# Fitting a helical minibinder to an archaeal CBS domain protein

Greasy side chains and charged ones make awkward neighbors. At this site on a CBS domain-containing protein from a Hadesarchaea archaeon, helices rich in methionine, valine and aromatic residues lay beside arginines and glutamates. A binder had to cover the nonpolar surface without stranding those charges away from water.

The target sequence: MSELSLRLRSRGLHMGIPVKELMSEKVVTVEVDTPLAKVAETMRRRNVGCVVVCERGKPVGVITEWDIMRKVVEKNLEPGRFRARDVMSSPLISVTRGTDVMEALKLMVKRRIRRLPVVEGGRLLGIVTLVDLFSVVQERREMVAEVEKIVGRK

The starting minibinder, 89 residues long: MKKEDKDLHFVLVSALKYQLRILEFAIAVASEEKKEEYQKMYDILEKIQKESKSAKEIAENFKKNFENDNIDDTLDKFDDIFESIFKDQ

This is the structural model for those sequences.
């Protein structure tokens, strides 16, 4: 272990950032029986690309813009026939507020999703998005490149 | 245009704008050869986002410009680009 690596760790440059530091606590929700027209209206009015679908106060799924495009619009289906439960991605994939940002990012990549609800004890606490995590990824790449310059120069 | 159609159009425009931001990251970190490929995708999506006047038109132009029968294939390609951003992490 190089002296530089020890110094970065001692200065708290360890990349263990919990998702609670990046999450939005203003999560937009709809109920499972909410008509799709109301879901779309809610997404527009609240300016969000994702809503969490709840059943009896518990988060059970998510609806993204891509869900609507893939499942309804692209198939030329009548939106009035759909409720949130018919369009949502389920079961819910979520993380806890203490989940490390890099672990959340790996989950997004593995599951091919770009938004993650933050849930603890069945309670919806927030949501993180891929865009929220981009700054962390970029900083990590820059830090690795800088360390390599220092330790690999002759 | 009905309010429902306007709401759906707005939602799909937002999806395209979100993908454009992902492509900006991909272009910034990609090799010179991949930058050209990603820039072409960016230009296509930006044109669709700016010129499409309905959700149906967005979906139609998306399929037309990416030459596929299934929008899921194009979304998988976008997810592959997303994954490649982090492959060297």
């Amino acid at each position: 272990m190089s002296e530089l690596s020890l110094r970065l760790r001692s200065r708290g440059l360890h990349m263990g950032i919990p998702v609670k530091e990046l999450m939005s606590e203003k999560v937009v929700t709809v109920e499972v029986d909410t008509p799709l027209a109301k879901v779309a209206e809610t997404m527009r009015r609240r300016n969000v690309g994702c809503v969490v679908v709840c059943e009896r106060g518990k988060p059970v799924g998510v609806i993204t813009e891509w869900d609507i495009m893939r499942k309804v619009v692209e198939k030329n289906l009548e939106p009035g026939r759909f409720r949130a439960r018919d369009v949502m991605s389920s079961p819910l994939i979520s993380v806890t507020r203490g989940t490390d940002v890099m672990e959340a990012l790996k989950l997004m990549v593995k599951r091919r999703i770009r938004r993650l609800p933050v849930v603890e004890g069945g309670r919806l606490l927030g949501i993180v998005t891929l865009v929220d995590l981009f700054s962390v990824v970029q900083e990590r790449r820059e830090m690795v490149a800088e360390v390599e310059k220092i330790v690999g120069r002759k | 245009m009905k309010k429902e159609d306007k709401d759906l159009h707005f939602v799909l425009v937002s999806a395209l704008k979100y993908q454009l931001r992902i492509l900006e990251f991909a272009i910034a970190v990609a090799s010179e050869e991949k930058k050209e490929e990603y820039q072409k995708m960016y230009d296509i999506l930006e044109k669709i986002q700016k010129e499409s006047k309905s959700a149906k038109e967005i979906a139609e132009n998306f399929k037309k410009n990416f030459e596929n029968d299934n929008i899921d294939d194009t979304l998988d390609k976008f997810d592959d680009i997303f994954e490649s951003i982090f492959k060297d992490q």

All structures and binding changes here came from a computational model, and none was observed in an experiment. At each step, a script made replacements in the template, meaning the best design so far, and the result was compared with that template.

## Step 1: A15P and K56P

With A15P and K56P, the design ranked far worse, and the starting template stayed. In the binder's first helix, Ala15 had rested against the target's Glu65 and Trp66, while Lys56 in its third helix only grazed the target's Val73 and Asn76. The variant could not be placed reliably on the target. Proline lacks the backbone NH that a helix needs for hydrogen bonding, so either replacement may have distorted the fold.

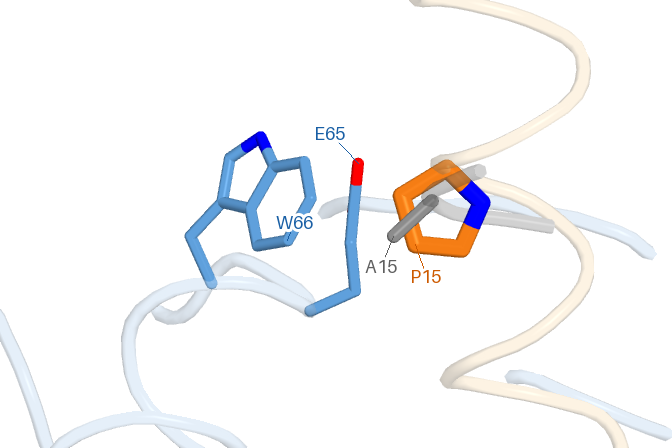
A15P beside the target's Glu65 and Trp66, with the old side chain in gray, the new one in orange and target residues in blue. Only one of the repeated predictions is pictured each time, with dashes for its possible hydrogen bonds; a bond that most other predictions lack is treated as absent in the text.

## Step 2: L8M and V11A

L8M and V11A left computed binding about level, and neither was kept. Both lay in the binder's first helix. Met8 retained leucine's contacts with the target's Ala40 and Pro79 and also reached Ile68. Binder Val11 had nestled against the target's Ala40, Met43 and Glu65, whereas alanine made only glancing contact. A gain may have offset a loss, or neither replacement mattered much.

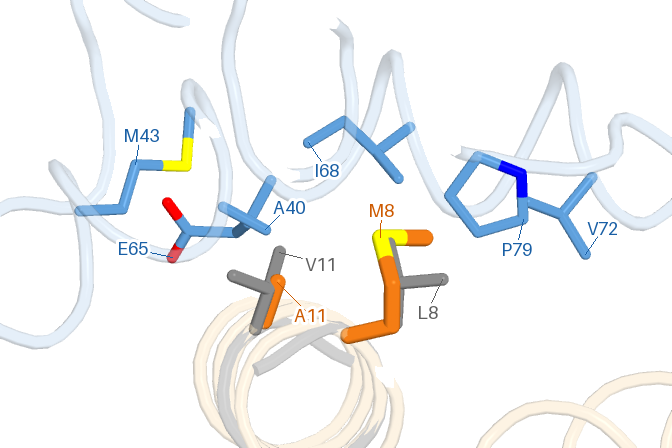
L8M and V11A with the target's Ala40, Met43, Glu65, Ile68, Val72 and Pro79.

## Step 3: Y18E and F82Q

The pair Y18E and F82Q was predicted to boost binding and became the template. In the binder's first helix, Tyr18 had leaned on the target's Arg114, Arg115 and Val131 and hydrogen-bonded to the backbone of Leu130 and Val131. Glu18 gave up those hydrogen bonds but formed salt bridges with both arginines, despite sitting near the target's like-charged Glu65.

In the binder's fourth helix, Phe82 had lain against the target's Met108, Val109 and Leu130. Gln82 still touched Leu130, reached Phe134, and hydrogen-bonded to the backbone of Met108 and Ile113. Both replacements plausibly satisfied polar groups that an aromatic ring had merely covered, though their shares of the gain could not be separated.

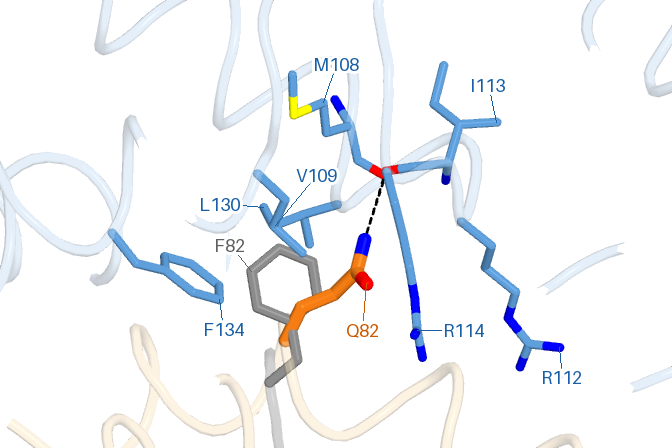
F82Q among the target's Met108, Val109, Arg112, Ile113, Arg114, Leu130 and Phe134.

## Step 4: S14Y and Q89Y

S14Y with Q89Y ranked about the same as the template, which was retained. Binder Ser14 had hydrogen-bonded to the target's Glu65, while tyrosine stretched to Val48 and bonded to the Gly49 backbone. At the binder's tail, Tyr89 lay against the target's Val137 and Arg141 and bonded to Gln138, where glutamine had hardly made contact. However, binder Glu18 lost its salt bridge to the target's Arg114, which may have cancelled any benefit.

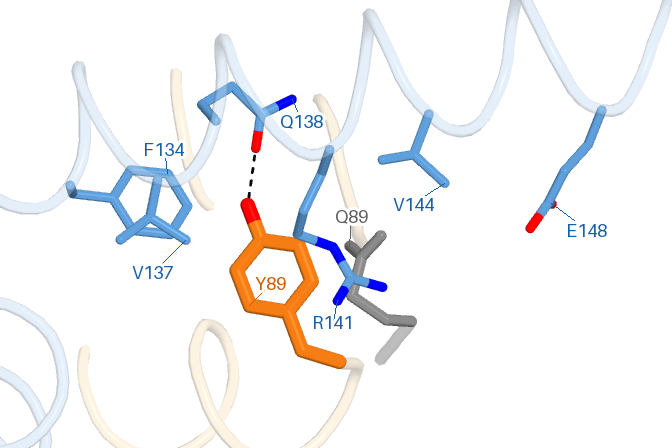
Q89Y with the target's Phe134, Val137, Gln138, Arg141, Val144 and Glu148.

## Step 5: L75F and F86Y

Computed binding went up with L75F and F86Y, and both entered the template. These positions lay along the binder's fourth helix. Leu75 had touched the target's Arg70, Val73 and Glu74; phenylalanine kept Arg70 and Val73 and added Trp66 and Met69, nonpolar neighbors well suited to a flat ring. Tyr86 held phenylalanine's contacts with the target's Leu105 and Val109 but exchanged Phe134 for Lys106, where a hydroxyl may have suited the more polar surroundings.

Binder Asp72 also gained a salt bridge to the target's Arg70. Fuller nonpolar packing was a reasonable explanation, but the credit belonged to the pair.

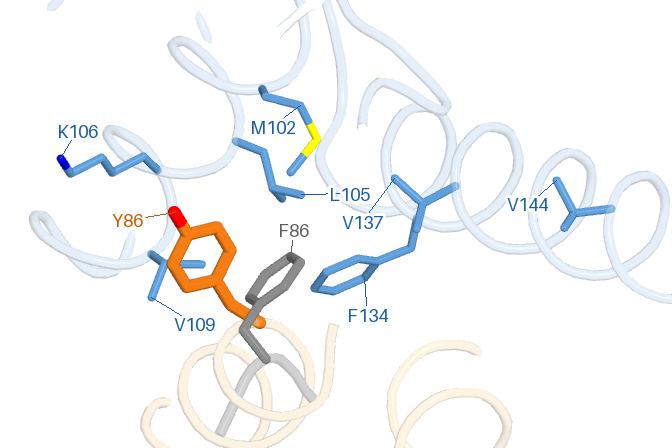
F86Y with the target's Met102, Leu105, Lys106, Val109, Phe134, Val137 and Val144.

## Step 6: A15F and F62Y

A15F and F62Y were expected to reduce affinity sharply and were discarded. Binder Phe15 added the target's Met69 to alanine's contacts with Glu65 and Trp66. In the binder's third helix, position 62 stayed on the target's Met69 but moved from Val73 to Trp66. The whole binder shifted, and its Val11 and Leu12 lost the target's Ile68. Extra bulk around Trp66 and Met69 probably kept the helices from seating as before.

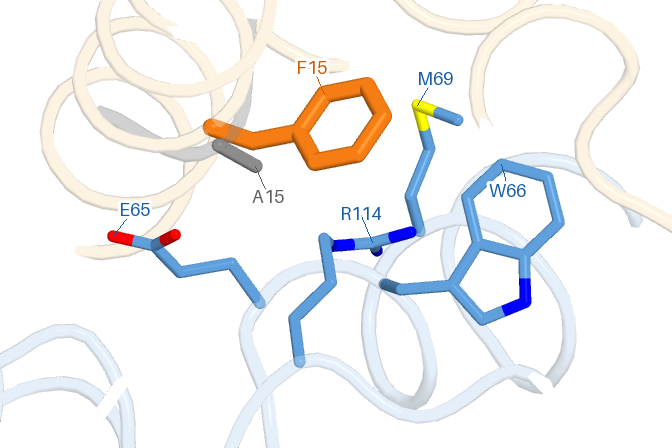
A15F beside the target's Glu65, Trp66, Met69 and Arg114.

## Step 7: D7F and Q19K

The design carrying D7F and Q19K scored far below the template and was dropped. In the binder's first helix, Asp7 had formed a salt bridge with the target's Arg44, and Gln19 had touched Trp66 and hydrogen-bonded to Arg114. No dependable binding arrangement emerged for the variant. A bulky ring in a charged spot could have been responsible, as could a lysine brought up against an arginine.

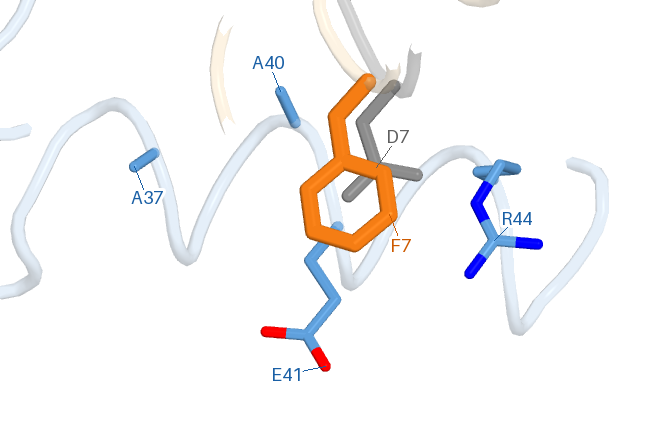
D7F with the target's Ala37, Ala40, Glu41 and Arg44.

## Step 8: D7N and R21M

Computed binding hardly moved with D7N and R21M, so the template stood. Binder Asn7 kept aspartate's packing against the target's Ala40, Glu41 and Arg44, with a hydrogen bond to Arg44 in place of the salt bridge. Farther along the helix, Met21 settled on the target's Val131, which arginine had only brushed. A negative charge at position 7 thus seemed dispensable when a similarly sized polar group took over.

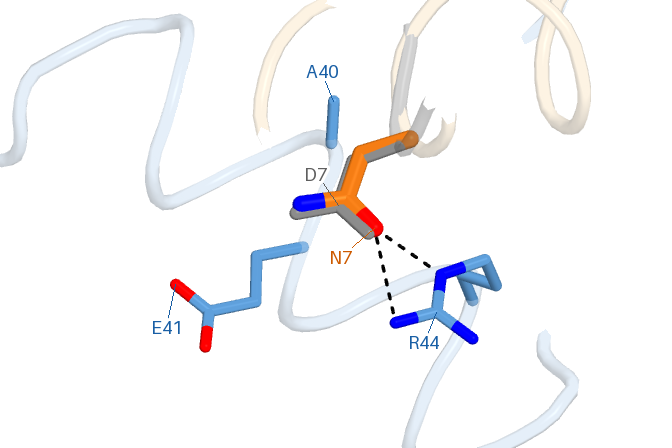
D7N with the target's Ala40, Glu41 and Arg44.

## Step 9: R21E and F25M

R21E and F25M scored level with the template and were not adopted. Binder position 21 remained at the fringe of the target's Val131 despite the reversed charge. One turn later, Phe25 had covered the target's Phe134, Ser135 and Gln138, while methionine covered Val131 and Phe134. Binder Glu18 again lost its bridge to the target's Arg114, so that particular bridge may not have been essential.

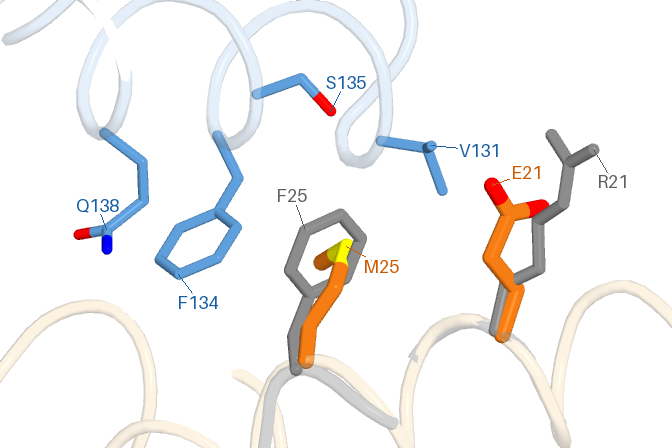
F25M and R21E with the target's Val131, Phe134, Ser135 and Gln138.

## Step 10: I22E and E83F

Affinity was expected to stay about the same with I22E and E83F, and the template was unchanged. Binder Ile22 had rested on the target's Arg114, but glutamate formed no salt bridge there and merely skimmed Val131. In the binder's fourth helix, Phe83 spread beyond glutamate's contact with the target's Val109 to Arg112, Ile113, Arg114 and Leu130. Meanwhile, binder Gln19 lost its hydrogen bond to Arg114, so new packing may have been traded against old interactions.

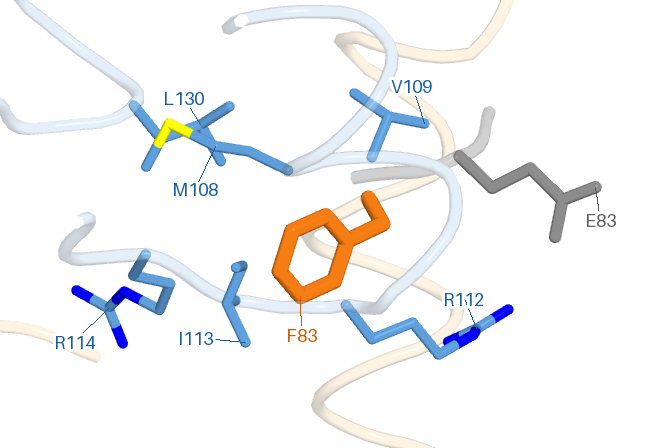
E83F with the target's Met108, Val109, Arg112, Ile113, Arg114 and Leu130.

## Step 11: L12V and F62W

Computed binding fell steeply with L12V and F62W, and both were set aside. Binder Leu12 had reached the target's Ile68, Met69 and Val72; the shorter valine touched Met69 and Val73. Binder Trp62, like tyrosine earlier, left the target's Val73 for Trp66, and the binder again changed position. The recurrence suggested that a ring larger than phenylalanine fitted poorly, although neither was tried alone.

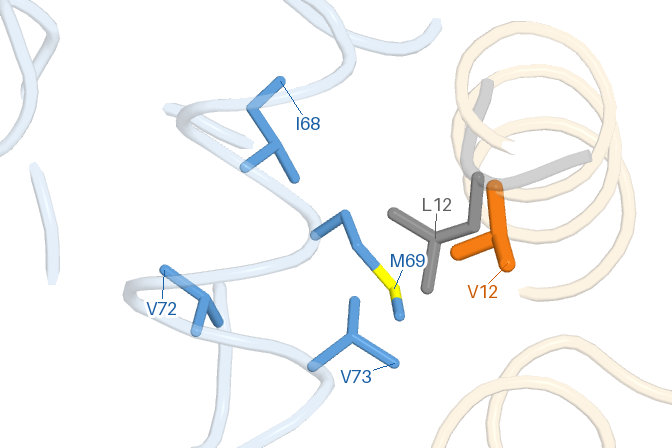
L12V with the target's Ile68, Met69, Val72 and Val73.

## Step 12: V11L and Q82R

Together, V11L and Q82R were predicted to diminish binding greatly, so the template remained. Binder Leu11 kept the target's Ala40, Met43 and Glu65 but lost Ile68 as the binder shifted. Binder Arg82 found no stable contact, forfeiting glutamine's bonds to the backbone of the target's Met108 and Ile113. A long cation was probably unwelcome near the target's Arg112 and Arg114, though leucine's extra bulk may also have contributed.

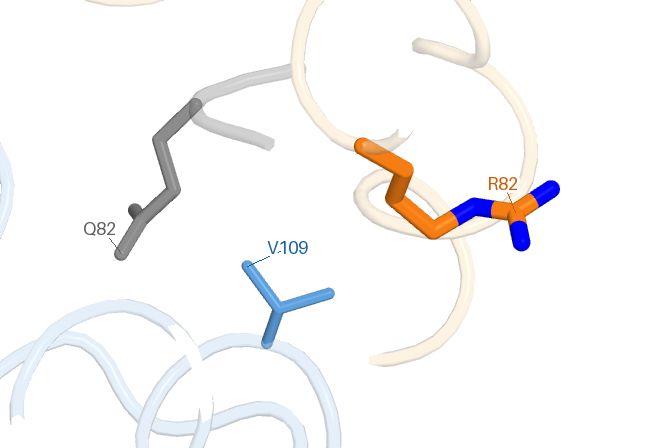
Q82R near the target's Val109, with the old binder laid onto the new pose.

## Step 13: F10N and Q89Y

F10N combined with Q89Y ranked neither better nor worse and was not carried forward. Binder Asn10 lay against the target's Arg44, as phenylalanine had. At the binder's tail, Tyr89 added the target's Phe134 and Arg141 to glutamine's contact with Val137. As in step 4, broader contact at the tail brought no net gain, perhaps because a mobile chain end is costly to pin down.

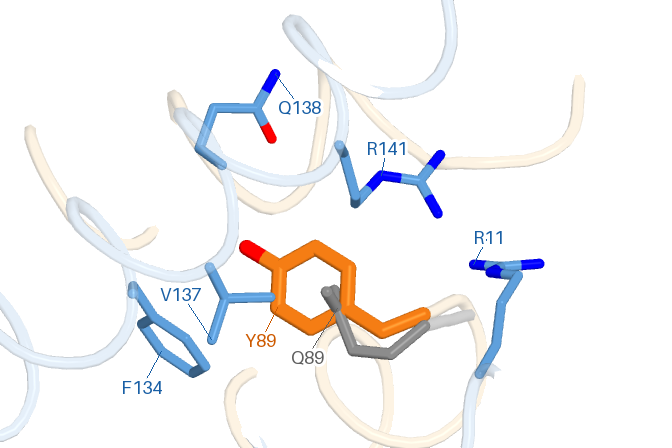
Q89Y with the target's Arg11, Phe134, Val137, Gln138 and Arg141.

## Step 14: V11S and S14A

V11S and S14A made little difference to computed binding, leaving the template in place. Binder Ser11 lost the target's Met43 and only grazed Ala40, Glu65 and Ile68. Binder Ala14 touched the target's Glu65 without serine's hydrogen bond. Nearby, the binder's Ala15 and Leu16 gained contact with the target's Met69, possibly compensating. As with alanine in step 2, a smaller residue at position 11 was tolerated.

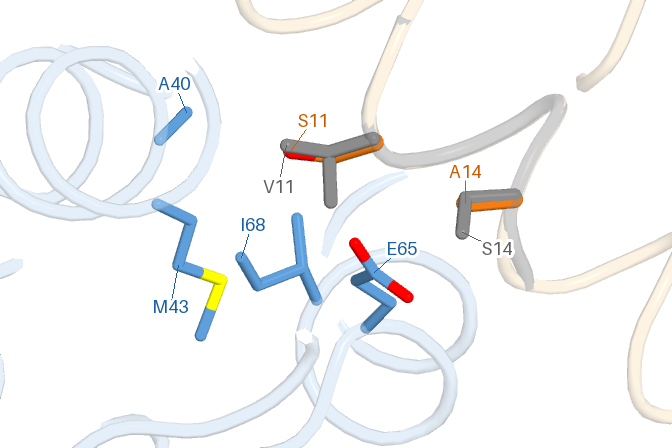
V11S and S14A with the target's Ala40, Met43, Glu65 and Ile68.

## Step 15: K3I and Q82M

With K3I and Q82M, the design ranked worse and was not kept. Binder Lys3 had formed a salt bridge with the target's Glu41, albeit close to the like-charged Arg44; isoleucine instead touched Leu36, Ala37 and Pro79. Binder Met82 lay against the target's Lys106 and Val109, without glutamine's backbone hydrogen bonds, and the binder's placement changed. Losing either polar anchor could have explained the decline.

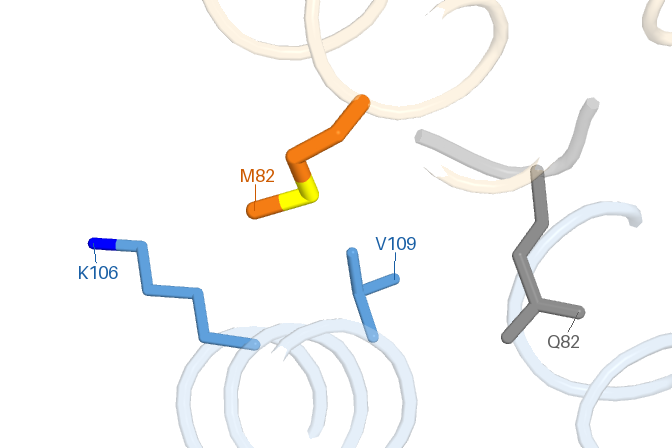
Q82M near the target's Lys106 and Val109, with the old binder laid onto the new pose.

## The resulting design

The best design overall was the template from step 5, carrying Y18E, L75F, F82Q and F86Y. It ranked far better than the start, and its interface was predicted with confidence.

Its sequence: MKKEDKDLHFVLVSALKEQLRILEFAIAVASEEKKEEYQKMYDILEKIQKESKSAKEIAENFKKNFENDNIDDTFDKFDDIQESIYKDQ

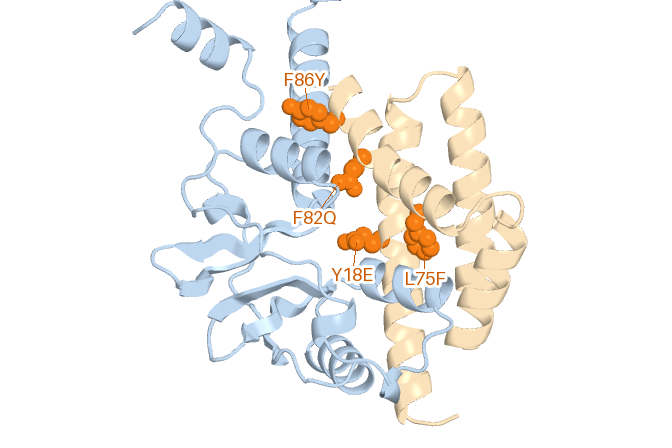
The whole final complex, with the target in pale blue, the binder in pale orange and side chains that differ from the start as orange spheres.

## What this target wants from a binder

The predictions favored closely fitted nonpolar side chains on the target's helix running from Glu65 to Val73: binder Leu12, Phe62 and Phe75, with a small Ala15 against Trp66. On the other nonpolar patch, they favored binder Tyr86 over the target's Leu105, Lys106 and Val109.

Around the target's arginines, they favored polar partners. Binder Glu18 paired with Arg114 and Arg115, Gln19 bonded to Arg114, and the fourth helix's aspartates met Arg70, Arg112 and Arg114. Binder position 7 accepted aspartate or asparagine opposite Arg44. Position 82 did best as glutamine, which could bond to the target's backbone; every comparison with phenylalanine, arginine or methionine there pointed the same way, although each involved a second replacement.

Binder positions 10, 14, 21, 25 and 89 appeared forgiving, and position 11 tolerated shrinking. The designs predicted to bind less well, all changed in pairs, counseled against helical prolines, added bulk at positions 7, 11, 15 or 62, a shorter side chain at 12, and new positive charges facing the target's arginines.